# Side-chain substitutions in a minibinder against cofilin

The target is non-muscle cofilin, an actin-binding protein: MKVRKSSTPEEVKKRKKAVLFCLGEGKKNIILEDGKYILVCDVGQTVDEPYATFVKMLPDKDCRYALYDATYETKESKKEDLVFIFWAPECAPLKSKMIYASSKDAIKKKLTGIKHELQANCYEEVKDRCTLAEKLGGSAVISLEGKPL

The starting design is a 70-residue helical minibinder: GEDEEERAKLRRMFRMFIDAMELFRKTGDKSVLKNFQRKLQEVIKDIRNSEIKEELQEMYEFLKEYIKNQ

Folding the sequences together gives this model.
């Protein structure tokens, strides 16, 4: 599955803005979570606030990994960076948190183009657009997803 | 209360677990994990809430098995 940009009209329609990964059956492998994604083509159409929409997909009682394709600006340029998110909320079972924590580096090695990593243990640590901006470039970031900070 | 303080300690120990795992993966040095395991065992001795103690012991056993398989 592609998370990054595509070159044909059909590939552009399938390009993902955000995806979630979860543990598969038997807790042996990490799989792409079915039905949990945002399409690039939906941003500005049916999805007005893609980061807020992404945060709402995170379950309050279970862990996830996620990839979010952030579009942002600095004074110098417009940038697009792939962000890896490790979601390990307080209310998730401890065993699940430990399995995800110990598997994180293995899944990151299978994913190309990750530029930034964000770990969050509660919605307060991830929902604020300023938190994402800090990871992307700190005070140099002046807009996120086309909207000023 | 005491349960809130011990829950906070559980949260801190999990953050340390993450840090130890990350450092081990970067360096290959098992002593990072074993040092954390010793600290975890000392923390468990002082926990009075039985549910929190059980969760920390689960972390200890997970870590023991993880180290064995490395």

The site centers on a helical stretch of cofilin, where L94, M98, I99 and A101 form a nonpolar surface beside S102. Charged target residues, including E90, K104, D105, E117 and E125, lie around it. The binder meets this site with helices 1 and 3.

All structures and outcomes here are computed predictions, not laboratory measurements. Each trial makes one substitution in the parent sequence, the best design so far.

## Trial 1: S to R at position 31

Changing S to R at position 31 is predicted to leave binding unchanged. This helix 2 position makes no steady contact with cofilin as either residue, so the new charge has no evident partner. S31 stays.

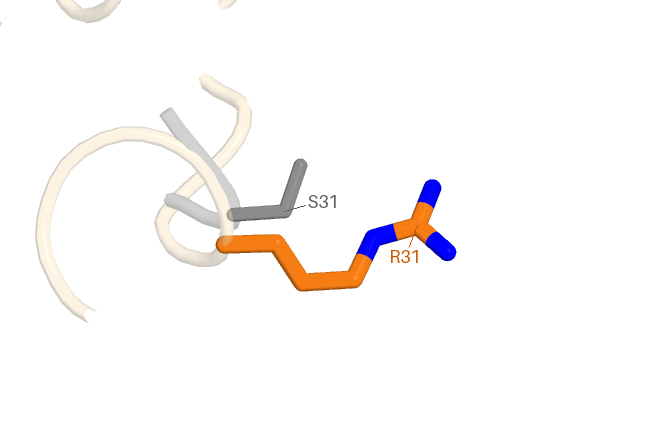
S to R at position 31, with the old side chain gray and the new one orange; target residues, blue in other close-ups, are too distant to appear. In every panel, a dashed line is a polar contact in that particular model; the text goes by what most predictions agree on, which may be fewer bonds.

## Trial 2: E to D at position 22

With E to D at position 22, predicted binding gets better. On helix 1, E22 sits near the like charge of target E117. Aspartate keeps the negative charge on a side chain one carbon shorter and forms a salt bridge with target K104. The shorter reach probably places the charge more favorably, and D22 joins the parent sequence.

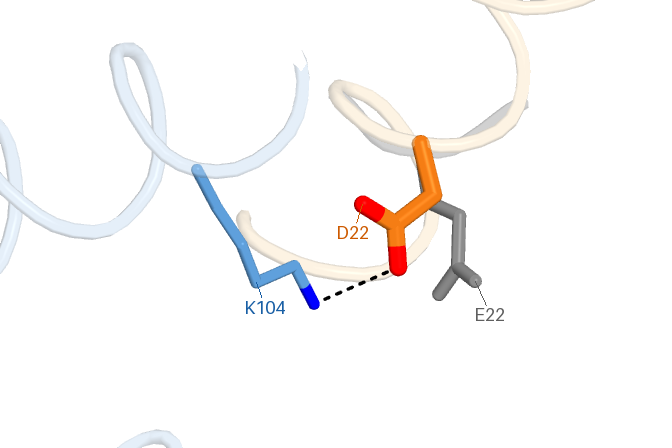
E to D at position 22, with target K104.

## Trial 3: E to D at position 55

Set against the parent sequence, the variant with E to D at position 55 is indistinguishable in predicted binding. On helix 3, E55 only grazes target L94, whereas D55 rests against it. Elsewhere, binder E58 gains contact with target M98, while binder D22 comes near the like charge of target E117. These shifts may offset one another or simply matter little. E55 stays.

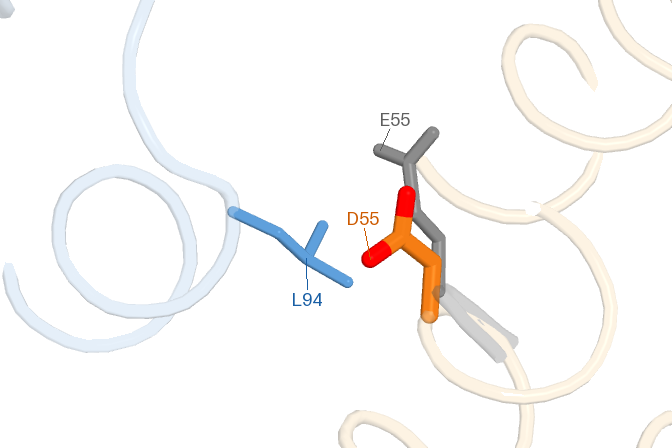
E to D at position 55, with target L94.

## Trial 4: R to H at position 25

For R to H at position 25, the predicted affinity improves. R25, on helix 1, lies against target D105. Histidine keeps that contact and adds target S102. Its compact polar ring may fit this part of cofilin's helix better than a long, flexible arginine does. H25 is carried forward.

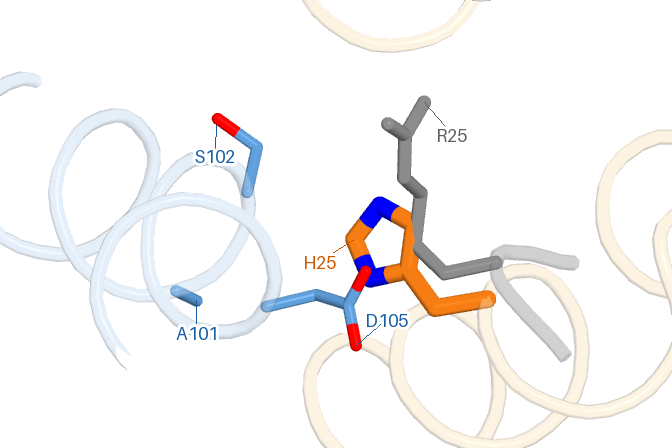
R to H at position 25, with target A101, S102 and D105.

## Trial 5: R to D at position 15

Changing R to D at position 15 leaves modelled binding about the same. This charge reversal on helix 1 removes a salt bridge with target E125, and D15 only brushes target Q119. Binder F14 meanwhile gains contact with target A101. Either that compensates, or the bridge contributes little, as is common for charge pairs exposed to water. R15 stays.

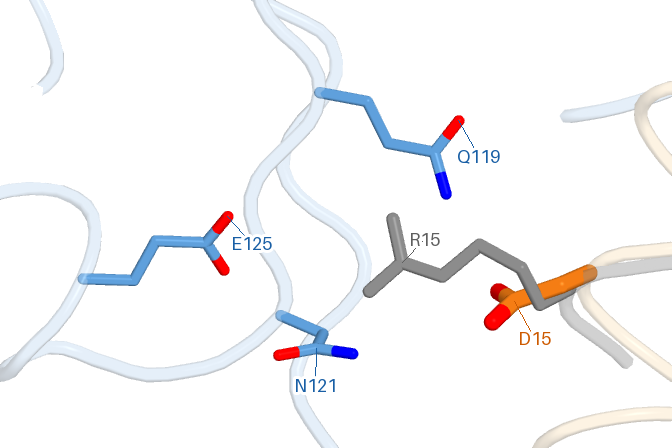
R to D at position 15, with target Q119, N121 and E125.

## Trial 6: F to S at position 62

With F to S at position 62, predicted binding gets worse. From helix 3, the F62 ring spans target M98, I99 and S102. Serine reaches only M98, and binder F14 loses its own contact with that methionine. A small polar side chain probably leaves too much of this nonpolar surface uncovered. F62 stays.

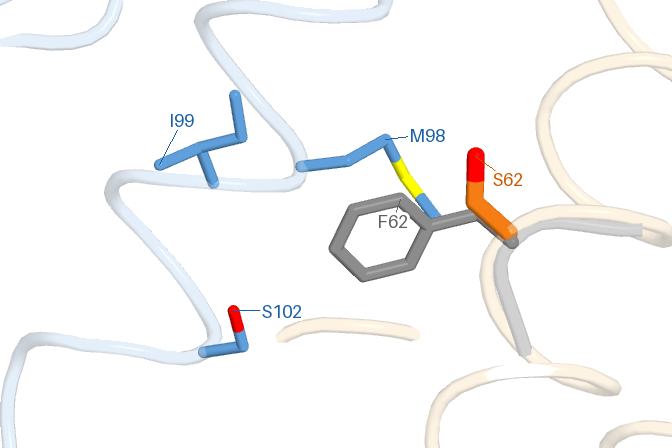
F to S at position 62, with target M98, I99 and S102.

## Trial 7: R to N at position 7

Compared with the parent sequence, R to N at position 7 gives much the same computed binding. R7, on helix 1, has only a glancing contact with target E90, and the shorter, neutral asparagine has no steady partner. There is apparently little to lose, and R7 stays.

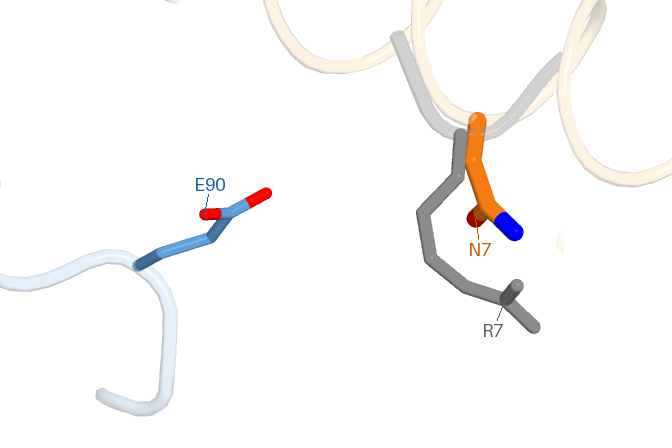
R to N at position 7, with target E90.

## Trial 8: R to Q at position 48

For R to Q at position 48, the predicted affinity holds steady. Neither side chain at this loop position engages cofilin consistently, which likely explains why the charge is dispensable. R48 is retained.

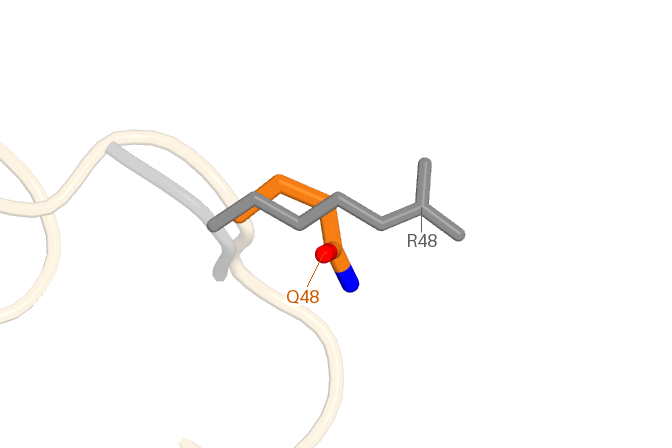
R to Q at position 48, with no target residue near enough to draw.

## Trial 9: I to V at position 18

Changing I to V at position 18 is predicted to strengthen binding. Both residues sit on helix 1 against F86 and Q119 in the target's strands, and binder F14 loses contact with target M98, so the contacts do not explain the gain. Valine keeps isoleucine's branching near the backbone with one carbon fewer, and may simply fit more easily. V18 enters the parent sequence.

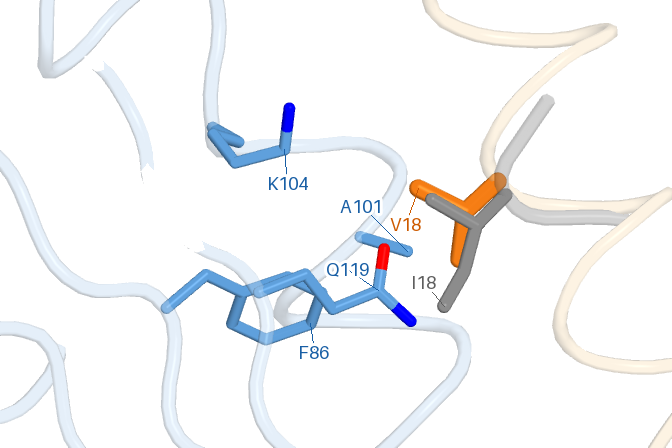
I to V at position 18, with target F86, A101, K104 and Q119.

## Trial 10: E to I at position 42

With E to I at position 42, modelled binding stays where it was. This helix 2 position has no lasting contact with cofilin before or after, so the added nonpolar surface seems to have nothing on the target to cover. E42 stays.

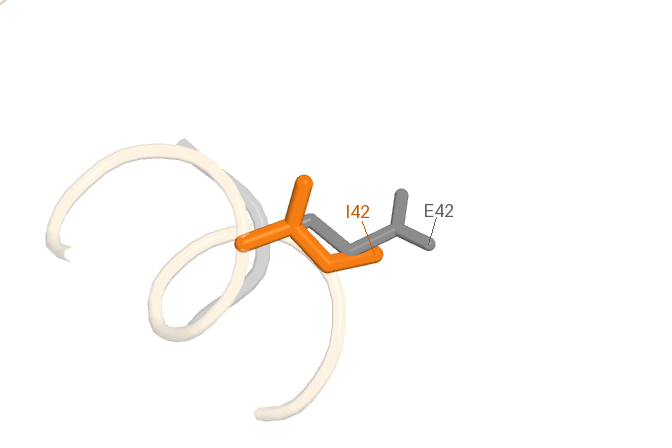
E to I at position 42, with no target residue close enough to show.

## Trial 11: E to Y at position 55

Set against the parent sequence, the variant with E to Y at position 55 is predicted to bind about equally well. Where glutamate skims target L94, tyrosine lies against it and hydrogen bonds to target K97. Binder E58 also gains contact with target L94, but binder F62 loses target S102. Gains at one position may be paid for at another. E55 is kept.

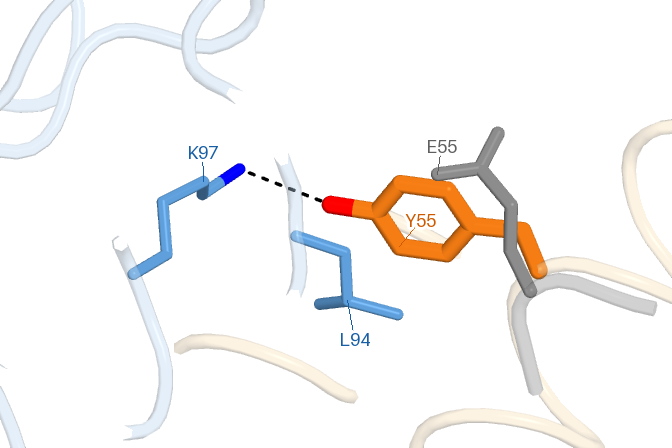
E to Y at position 55, with target L94 and K97.

## Trial 12: F to I at position 62

For F to I at position 62, the computed affinity holds steady. Isoleucine keeps target M98 and trades target I99 and S102 for K95, while binder E58 gains target L94. Taken with the serine result, this suggests that the position needs nonpolar bulk, though not necessarily a ring. F62 remains.

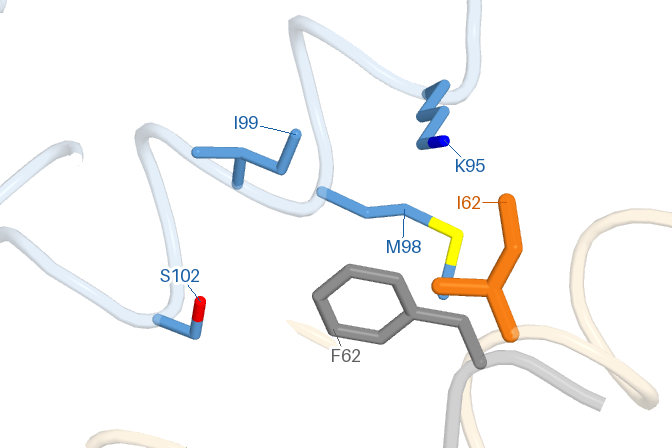
F to I at position 62, with target K95, M98, I99 and S102.

## Trial 13: E to L at position 58

Changing E to L at position 58 leaves predicted binding unchanged. Both side chains reach from helix 3 to target M98, and in the variant binder E55 settles against target L94. The carbon stem of glutamate may already supply the useful packing, leaving leucine little to add. E58 stays.

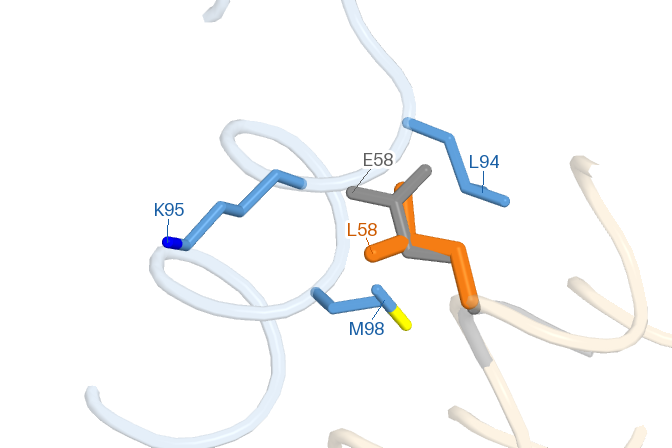
E to L at position 58, with target L94, K95 and M98.

## Trial 14: K to A at position 45

With K to A at position 45, binding is expected to stay where it was. Neither residue makes steady contact with cofilin, consistent with the other helix 2 positions tried. K45 is retained.

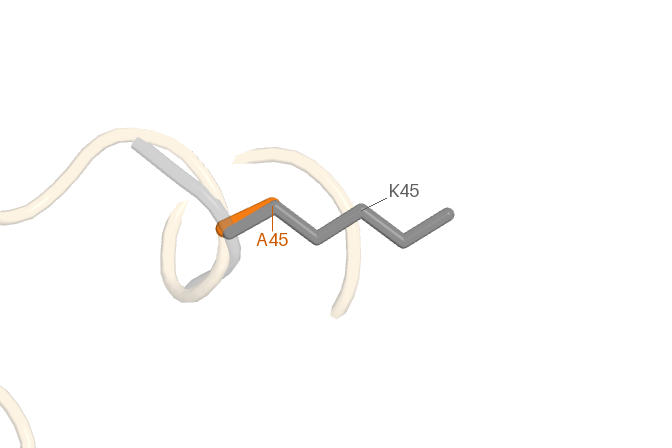
K to A at position 45, with no target residue within drawing range.

## Trial 15: V to L at position 18

Compared with the parent sequence, the variant with V to L at position 18 is inferior in predicted binding. Leucine keeps target Q119 but contacts target A101 in place of F86, and binder F14 loses target A88. Since isoleucine is the same size and does reach F86, shape probably matters alongside volume: leucine branches farther from the backbone and may disturb nearby packing. V18 stays.

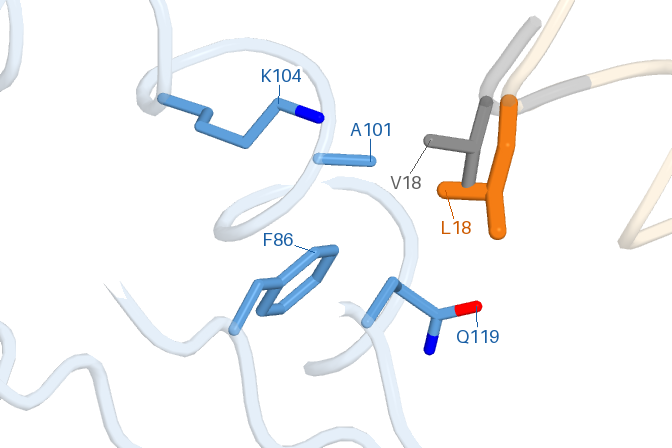
V to L at position 18, with target F86, A101, K104 and Q119.

## Trial 16: R to Y at position 11

For R to Y at position 11, the modelled affinity holds steady. R11, on helix 1, both lies against target E90 and forms a salt bridge with it. Tyrosine preserves only the packing, which suggests that the charge pair is not essential. R11 stays.

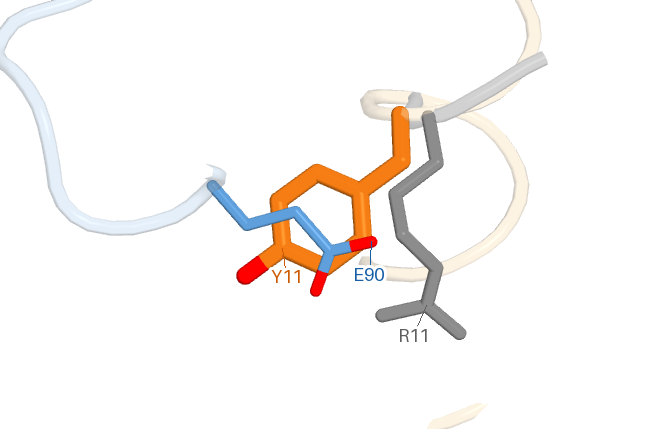
R to Y at position 11, with target E90.

## Trial 17: E to D at position 55

Changing E to D at position 55, now in a parent sequence carrying H25 and V18, again leaves predicted binding unchanged. D55 makes fuller contact with target L94 than E55 does, but binder M59 loses its contact with that leucine, possibly an even exchange. E55 stays.

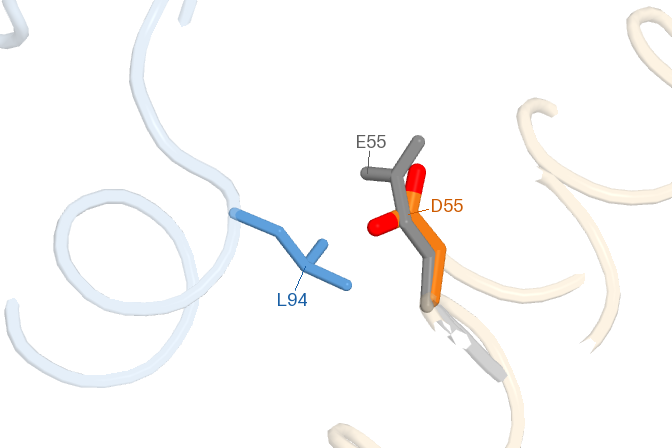
E to D at position 55, shown beside target L94.

## The final design

The best design carries E to D at position 22, R to H at position 25 and I to V at position 18, all on helix 1. It is predicted to bind far better than the starting design, and its interface is modelled with confidence.

Its sequence is: GEDEEERAKLRRMFRMFVDAMDLFHKTGDKSVLKNFQRKLQEVIKDIRNSEIKEELQEMYEFLKEYIKNQ

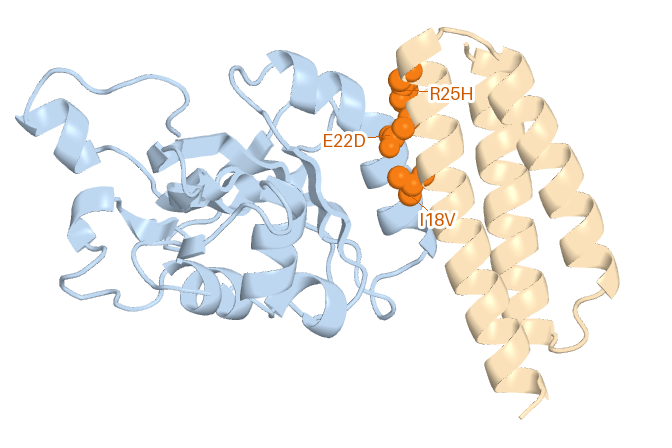
The final complex, with cofilin pale blue, the binder pale orange and the side chains that differ from the start as orange spheres.

## What cofilin wants from a binder

The predictions favor nonpolar cover over the target helix around M98. Binder position 62 needs a sizeable hydrophobic side chain, with phenylalanine and isoleucine both serving. Binder F14, F17, M21, M59 and Y66 also pack against this helical stretch, although no substitution tests them.

Along helix 1, the predictions favor compact side chains at three positions: valine at 18 against target F86 and Q119, histidine at 25 against target S102 and D105, and aspartate at 22 paired with target K104, even though the like charge of target E117 remains close.

The choices to avoid are serine at position 62 and leucine at position 18, both of which weaken predicted binding. The salt bridges from binder R11 and R15 can each be given up without a clear computed cost. The substitutions tried at positions 7, 55 and 58, on helix 2 and in the loop offer no clear predicted gain, even when they add contacts.